Client: The target is the hydrogenase isoenzymes formation protein HypC from Clostridia: MCIAVPVKVLSVYENEALIEFSGIKKKVNTSLIDNLKVGDYVLLHAGCAIEKVDKYKAEETLKLFNIISEEM

The starting antibody Fv, numbered sequentially along each chain, is: VH: EVQLVESGGGLVQPGGSLRLSCAASGFPLLIRAIHWVRQAPGQGLEWVAYILTLLDDSSYADSVKGRFTISADTSKNTAYLQMNSLRAEDTAVYYCARNRKIFGPGGSAAAFAYWGQGTLVTVSS VL: DIQMTQSPSSLSASVGDRVTITCRASQSIGNSLAWYQQKPGKAPKLLIYSATSLQSGVPSRFSGSRSGTDFTLTISSLQPEDFATYYCQQQGIDTNDYTFGQGTKVEIK

Structure prediction before any mutation:
């Protein structure tokens, strides 16, 4: 089972980053990613960031999640 | 429309157990963090736990850690709070709540826009 | 650990009064602060998110402001339906502990 989720990077540390999804903040391992900066998006799998993703594609995916949650 | 409905509250003796349910509708529980927040009689609000099933992530307040377990069944779109080793100080109305948005500035995404009606747990001899 | 100190704990005011409630964070939380209204026997209702943004459906007499770690909820002209307890709540910039203030009970004279 492979669940990869785009998440926004809020803070960068040596081998970790703080990410946010669904109002939850979490530190994740980023040792596989070079030159990560605040505001980048990464794919998260099994607690690790596995690659950077295009900001536009990531934000479109996250907008779809908001849409299916209906804000009435 | 988004709705959250708690159930499972009741009277229990100290040391006992209860399982609360939070039935969600109008959104897929898999992709939203669900929180439990409680309020003892005449007291303020206290956050208890969250679960975010998509990321296999959950966390607990220190006051309940080791005694309470949060879980979810995405096929039933329902979150659960299993409360063990209950104490008198666990007496409270228990609410489930959902954050405002998946995506957005931290404060706007994290604010609790949706709440259930609450379910009363009374721990008394 | 971020503590939220809310003041006053209670106040009495007349319809039409301007009411101000404050909340101080023990360290910087940026704009990550929400305000809730709770009436007896009811769940809390979100009023303000991101320190200053009004939630949909909330009357415009409610407003929020921030100065550093000091946050203020203002009711510009108190109405009878505003008799309630108000809570601030923070998430911090890098924590998930979701700390609430102690609450402020607003009573109508």
């Amino acid at each position: 089972m492979c669940i990869a989720v785009p998440v926004k990077v809020l803070s960068v540390y040596e081998n970790e980053a703080l990410i946010e999804f669904s109002g939850i903040k979490k530190k994740v391992n980023t040792s596989l990613i070079d030159n990560l900066k605040v505001g980048d998006y990464v794919l998260l799998h099994a607690g690790c960031a596995i690659e950077k993703v295009d900001k536009y594609k990531a934000e479109e995916t996250l907008k779809l999640f908001n849409i299916i949650s209906e804000e009435m | 429309e988004v709705q959250l409905v708690e159930s499972g509250g009741g009277l229990v003796q100290p040391g006992g157990s209860l399982r609360l349910s939070c039935a969600a509708s109008g959104f897929p529980l898999l992709i939203r963090a669900i929180h439990w927040v409680r309020q003892a009689p005449g007291q303020g609000l206290e956050w208890v736990a969250y679960i975010l099933t998509l990321l296999d992530d959950s966390s607990y307040a220190d006051s309940v850690k080791g005694r309470f377990t949060i879980s979810a069944d995405t096929s039933k779109n329902t979150a659960y709070l299993q409360m063990n080793s209950l104490r008198a100080e666990d007496t409270a109305v228990y609410y489930c709540a959902r954050n405002r948005k998946i995506f957005g500035p931290g404060g706007s995404a994290a604010a609790f826009a949706y709440w259930g009606q609450g379910t009363l747990v009374t721990v008394s001899s | 650990d971020i503590q939220m100190t809310q003041s006053p704990s209670s106040l009495s005011a007349s319809v039409g009064d301007r009411v101000t409630i404050t909340c101080r964070a023990s360290q910087s939380i940026g704009n990550s602060l929400a305000w809730y209204q709770q009436k007896p026997g009811k769940a809390p209702k979100l009023l303000i998110y991101s320190a200053t943004s009004l939630q949909s459906g909330v009357p415009s007499r409610f407003s929020g402001s921030r100065s550093g770690t000091d946050f203020t909820l203002t009711i510009s002209s108190l109405q009878p339906e505003d008799f309630a307890t108000y809570y601030c709540q923070q998430q911090g910039i890098d924590t998930n502990d979701y700390t609430f203030g102690q609450g402020t009970k607003v009573e109508i004279k």

Consultant: Every structure and effect on binding here comes from computation, not experiment.

Client: Heavy Leu54, in CDR-H2, packs against target Ile3, Val5 and Phe21. How would L54P change the interaction?

Consultant: It likely wouldn't, so the starting design remains the incumbent. Proline loses target Val5 but keeps the other packing and gains a backbone hydrogen bond with Ile3, perhaps an even trade.

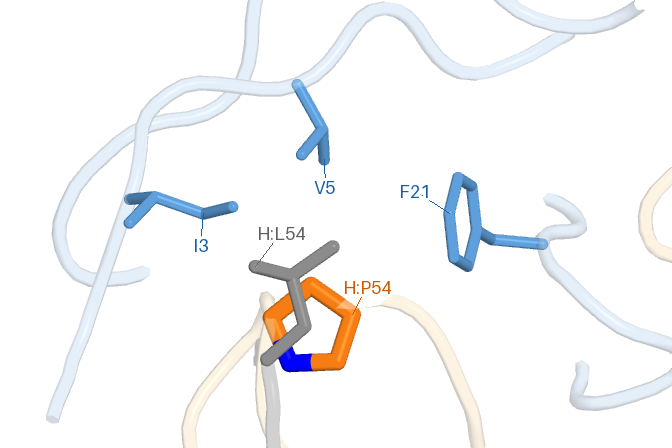
Heavy L54P beside target Ile3, Val5 and Phe21, with the old side chain gray, the new one orange and the target's residues blue. Throughout, dashed lines are the polar contacts of just the one model drawn; the text follows the consensus of the predictions, so the two can differ.

Client: Heavy Arg32, in CDR-H1, packs against target Ser69 and hydrogen-bonds to it. Would R32W help or hurt?

Consultant: Help, by prediction, and this mutant becomes the incumbent. Tryptophan only grazes target Ser22, so its own contacts don't explain the gain. Heavy Ile31 now reaches target Phe21, suggesting that the loop settles differently.

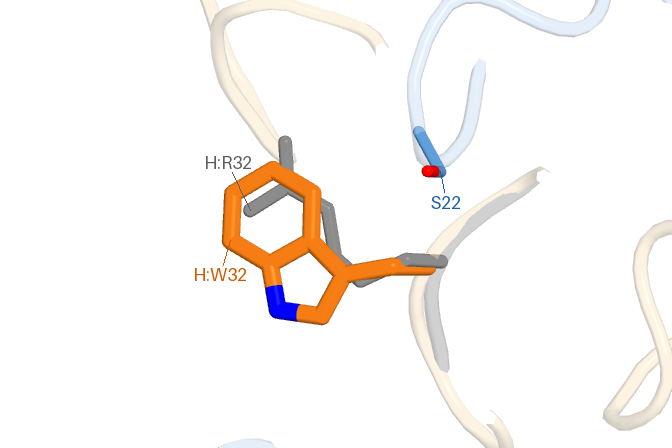
Heavy R32W near target Ser22, with the old binder overlaid on the new pose.

Client: Heavy Ala110 rests on target Gly23, whose backbone hydrogen-bonds to light Tyr98. What does heavy A110L + light Y98H do to binding?

Consultant: It weakens predicted binding and is dropped. Neither new residue holds a steady contact. Leucine may be too bulky against the glycine, or histidine too short for the hydrogen bond; the pair can't be separated.

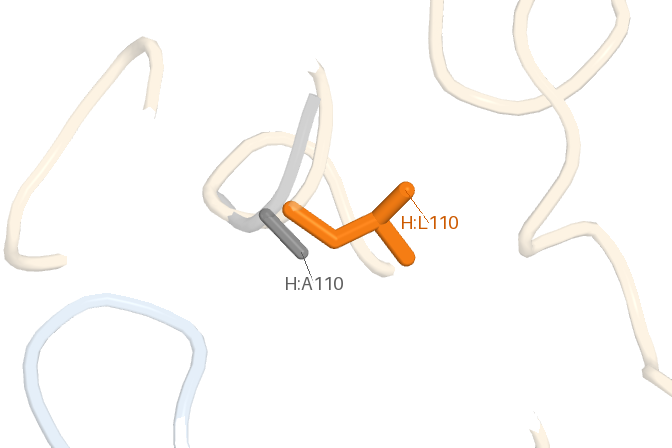
Heavy A110L, with the old binder overlaid on the new pose and no target residue close enough to draw.

Client: Heavy Pro28 only brushes target Asn66 and Ser69. How do you rate P28W?

Consultant: Beneficial, most likely, and it carries forward. Tryptophan packs against target Ile68, Ser69 and Met72 and makes a backbone hydrogen bond with Ser69. Its broad ring probably covers the end of this helix as proline cannot.

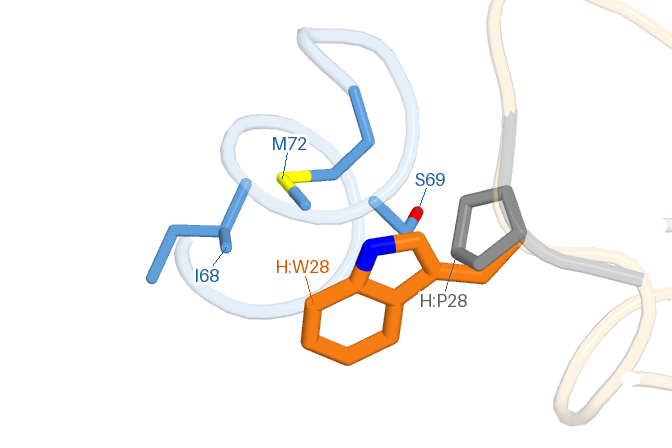
Heavy P28W with target Ile68, Ser69 and Met72, the old binder overlaid on the new pose.

Client: Heavy Leu54 now lies against target Val5 and Phe21. Does L54I improve binding?

Consultant: No, predicted binding is worse, so leucine stays. Isoleucine touches the same residues, though heavy Leu55 loses its backbone hydrogen bond to target Lys26. Since proline was tolerated earlier, the cause may be isoleucine's particular shape, but the contacts don't settle it.

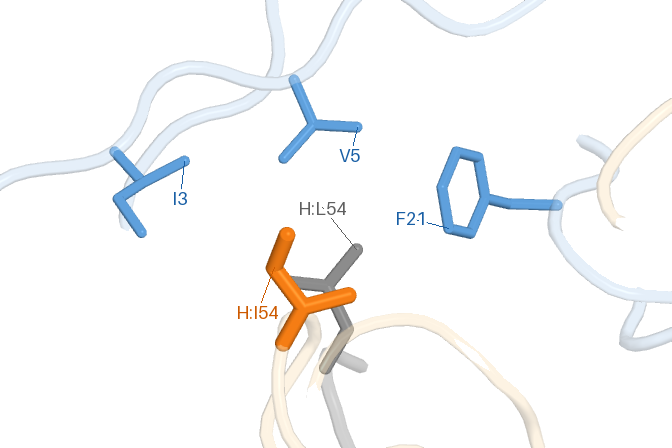
Heavy L54I with target Ile3, Val5 and Phe21.

Client: Heavy Trp28 covers target Ile68, Ser69 and Met72. Light Asn96 packs against target Ile24 and Lys25 and hydrogen-bonds to the Lys25 backbone. Does heavy W28F + light N96S impair binding?

Consultant: Yes, severely in the prediction, and the incumbent stands. Phenylalanine keeps the backbone bond to target Ser69 but loses the packing, while serine has no lasting contact. Either smaller side chain could be responsible.

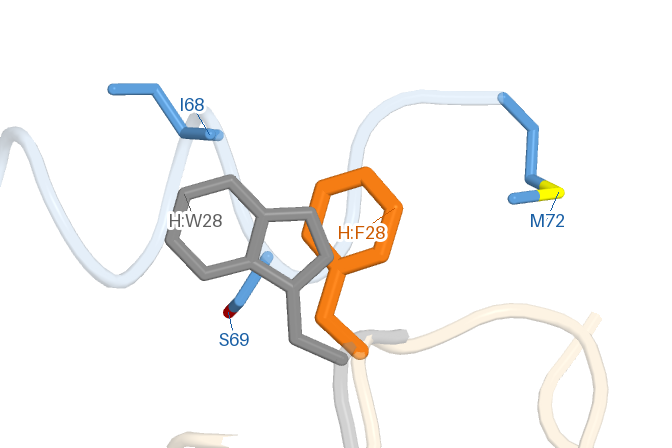
Heavy W28F with target Ile68, Ser69 and Met72.

Client: How would light N96Y alone change the interaction, given that asparagine's hold on target Ile24 and Lys25?

Consultant: It is expected to weaken it greatly, so asparagine stays. Tyrosine makes no steady contact. With the smaller serine also losing touch, the site seems to need asparagine's length and amide to meet the exposed target backbone.

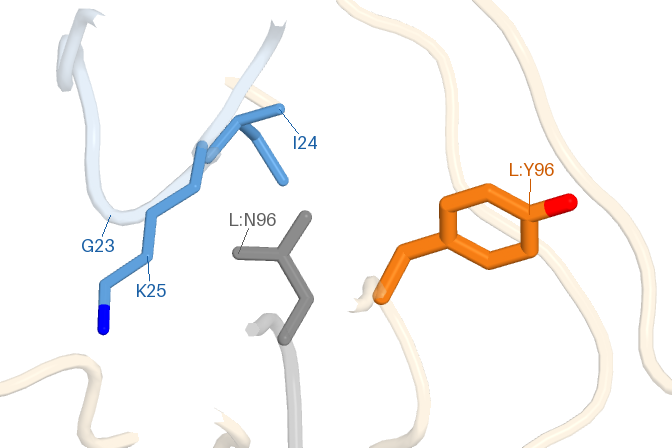
Light N96Y with target Gly23, Ile24 and Lys25.

Client: In CDR-H3, heavy Phe103 lies on target Glu59, Leu62 and Lys63, and heavy Ala110 on target Gly23. Would F103I + A110H help or hurt?

Consultant: Hurt, by a wide predicted margin, so neither is kept. Isoleucine retains only target Leu62. Histidine packs against target Glu20 and Gly23 and hydrogen-bonds to Glu20. Lost aromatic coverage of the helix is a plausible cause, but so is crowding by histidine.

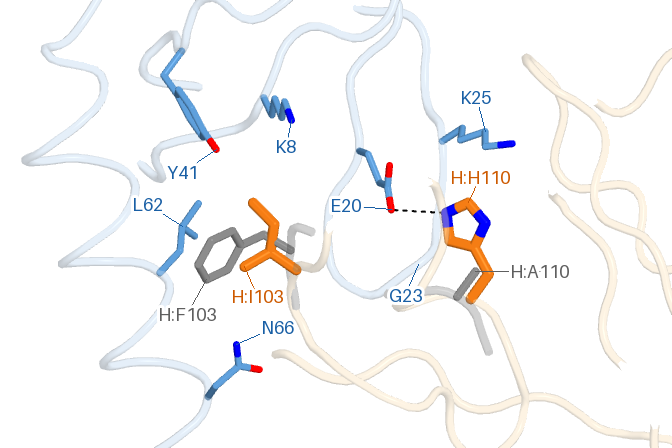
Heavy F103I + A110H with target Glu20, Gly23, Tyr41, Leu62 and Asn66 among the surrounding residues.

Client: Heavy Lys101 skims target Ser22, Gly23 and Asn66, and light Asp94 skims target Leu18 and Lys25. What does heavy K101G + light D94Y do to binding?

Consultant: It strengthens computed binding, giving a new incumbent. Tyrosine packs against target Leu18, while glycine stays at the fringe of Ser22 and Gly23. A ring probably suits leucine better than a carboxylate does, though removing the lysine may also contribute.

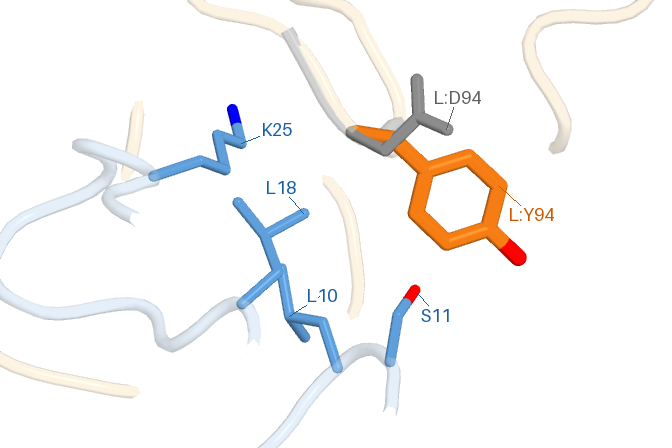
Light D94Y with target Leu10, Ser11, Leu18 and Lys25.

Client: Light Ile93 makes only glancing contact with target Leu10 and Lys25. What is your rating of I93L?

Consultant: Neutral, most likely, and it isn't adopted. Leucine is just as loosely engaged, so this position appears to contribute little directly.

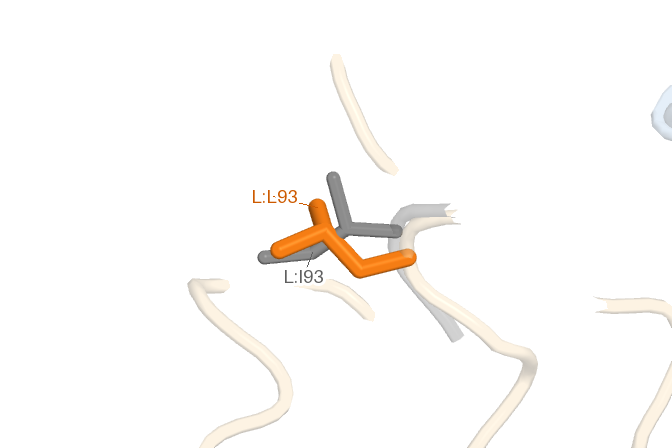
Light I93L, with no target residue near enough to draw.

Client: Heavy Ala33 touches target Ile24, and heavy Phe103 still spans target Glu59, Leu62 and Lys63. Does A33T + F103R improve binding?

Consultant: No, modelled binding worsens, and both are discarded. Threonine keeps target Ile24 and adds hydrogen bonds to Ser22. Arginine packs against target Leu62 and Lys63 and forms a salt bridge with Glu59, but sits near the positive Lys63. Repulsion may offset the bridge, though threonine could also be at fault.

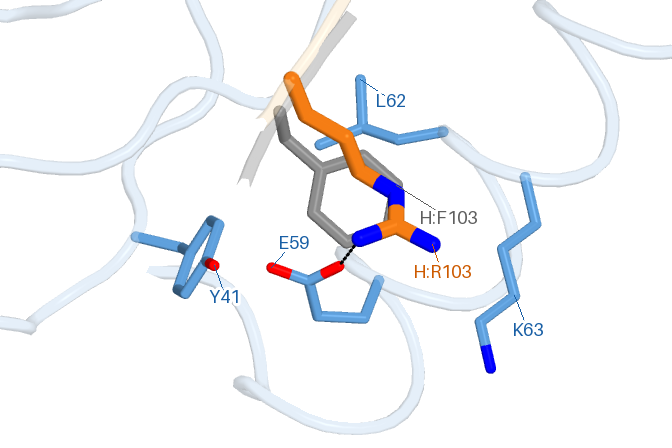
Heavy F103R with target Tyr41, Glu59, Leu62 and Lys63.

Client: Heavy Trp28 currently packs against target Ile68 and Ser69, with a backbone bond to Ser69. Does the reversion W28P impair binding?

Consultant: Yes, predicted binding suffers, so tryptophan remains. Proline has no stable contact, and heavy Arg98 loses its salt bridge with target Glu70. This supports tryptophan as an anchor that also steadies nearby contacts.

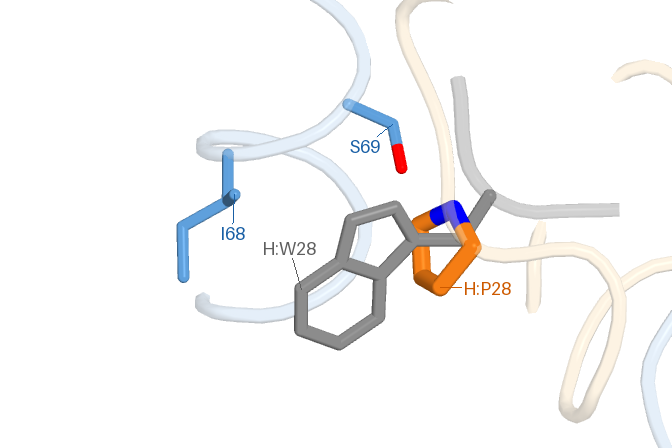
Heavy W28P with target Ile68 and Ser69.

Client: Heavy Gly101 hardly meets target Ser22 and Gly23. How would G101D change the interaction?

Consultant: It probably wouldn't, and glycine is retained. Aspartate hydrogen-bonds to target Asn66, but the cost of stripping water from a charged group may cancel that gain.

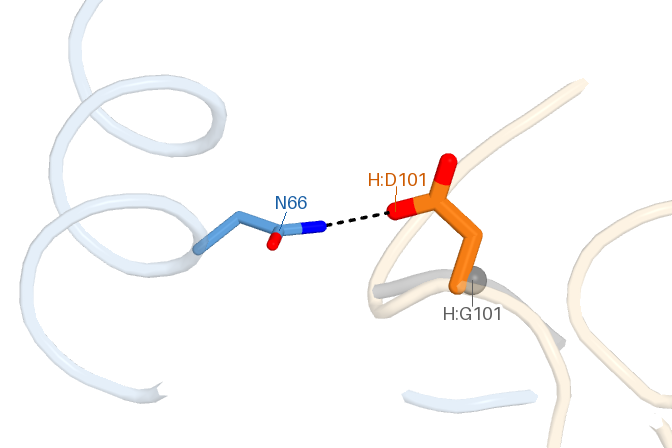
Heavy G101D with target Asn66.

Client: Heavy Asn99 packs against target Ser22 and hydrogen-bonds to its backbone. Would N99I help or hurt?

Consultant: Hurt, and the predicted loss is large, so the incumbent holds. Isoleucine keeps the packing but can't supply the hydrogen bond, and heavy Ile102 loses its backbone bond to target Ser22 too. Asparagine likely organizes a polar network around this target loop.

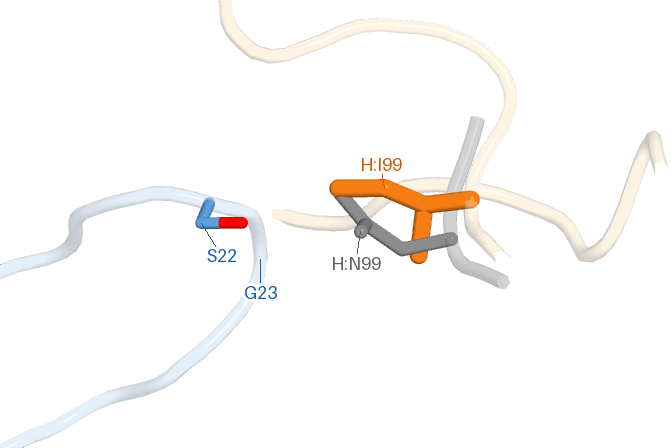
Heavy N99I with target Ser22 and Gly23.

Client: Heavy Ile31 nestles against target Phe21, Phe65 and Ser69, with a backbone bond to Ser22. What does I31K do to binding?

Consultant: It is predicted to weaken binding, and isoleucine stays. Lysine keeps target Phe21 and the Ser22 bond and adds a hydrogen bond to Asn66, but loses Phe65 and Ser69. Heavy Trp28 also slips off target Ile68. A charged side chain seems poorly suited to this aromatic patch.

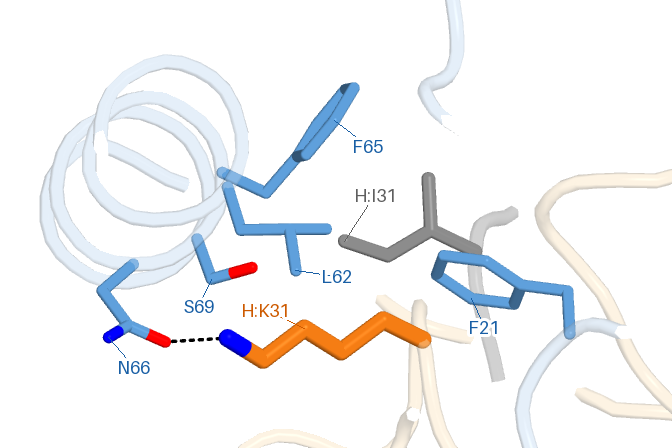
Heavy I31K with target Phe21, Leu62, Phe65, Asn66 and Ser69.

Client: Heavy Phe27 lightly touches target Ser69 and Glu70, and heavy Tyr50 packs against target Ile24. How do you rate F27S + Y50S?

Consultant: Neutral, most likely, leaving the incumbent in place. Heavy Ser27 grazes target Ser69 and Met72, and heavy Ser50 grazes target Ile24. Heavy Leu55 moves onto target Ile19 and Ile24, perhaps compensating for the missing tyrosine.

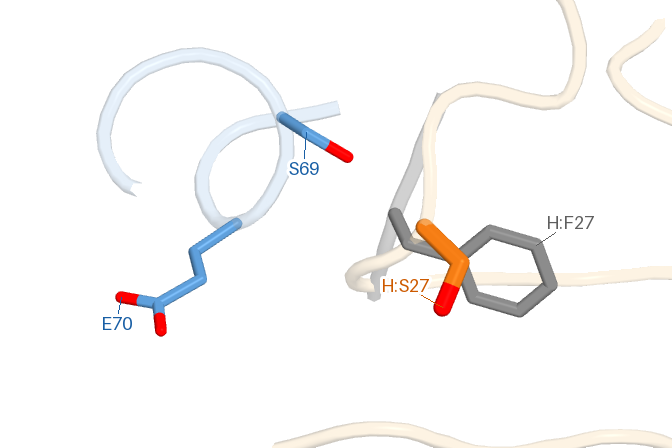
Heavy F27S with target Ser69 and Glu70.

Client: Heavy Trp32 now packs against target Asn66 and Glu70 and hydrogen-bonds to Ser69. Does W32F improve binding?

Consultant: No, it's roughly neutral in the prediction, so tryptophan is kept. Phenylalanine only skirts target Ser22, Asn66 and Ser69. Tryptophan's specific contacts therefore look dispensable, and an uncharged ring in place of arginine may be what matters.

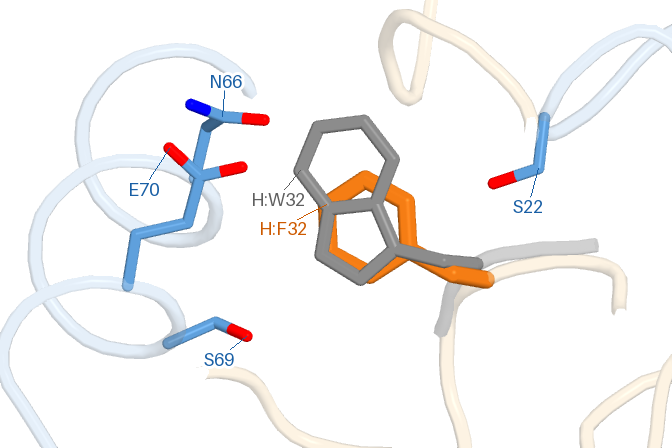
Heavy W32F with target Ser22, Asn66, Ser69 and Glu70.

Client: Which design is best overall?

Consultant: The one with heavy P28W + R32W + K101G and light D94Y. It is predicted to bind far better than the start, with a confidently modelled interface: VH: EVQLVESGGGLVQPGGSLRLSCAASGFWLLIWAIHWVRQAPGQGLEWVAYILTLLDDSSYADSVKGRFTISADTSKNTAYLQMNSLRAEDTAVYYCARNRGIFGPGGSAAAFAYWGQGTLVTVSS VL: DIQMTQSPSSLSASVGDRVTITCRASQSIGNSLAWYQQKPGKAPKLLIYSATSLQSGVPSRFSGSRSGTDFTLTISSLQPEDFATYYCQQQGIYTNDYTFGQGTKVEIK

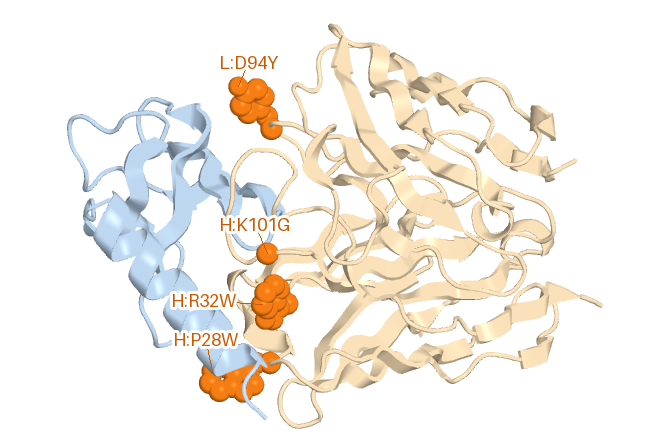
The final complex, with the target pale blue, the binder pale orange and side chains that differ from the start as orange spheres.

Client: What does this target want from a binder?

Consultant: The predictions favor short amides that hydrogen-bond to the target backbone between Ser22 and Lys25, as heavy Asn99 and light Asn96 do. Around them, they favor nonpolar packing: heavy Ile31 against target Phe21 and Phe65, heavy Leu54 against target Val5 and Phe21, and heavy Trp28 over target Ile68 and Ser69. Either tryptophan or phenylalanine serves at heavy position 32.

The evidence is less direct, coming from paired changes, for heavy Phe103 along the target helix, light Tyr94 on target Leu18, and small heavy Ala110 and light Tyr98 at target Gly23. Heavy positions 27, 50 and 101 and light position 93 tolerate the substitutions tried in the current design.

The predictions argue against replacing either asparagine, putting lysine at heavy position 31, or returning to proline at heavy position 28. They also caution against trading packing for an extra hydrogen bond or salt bridge, since several mutants gain such bonds with no computed benefit.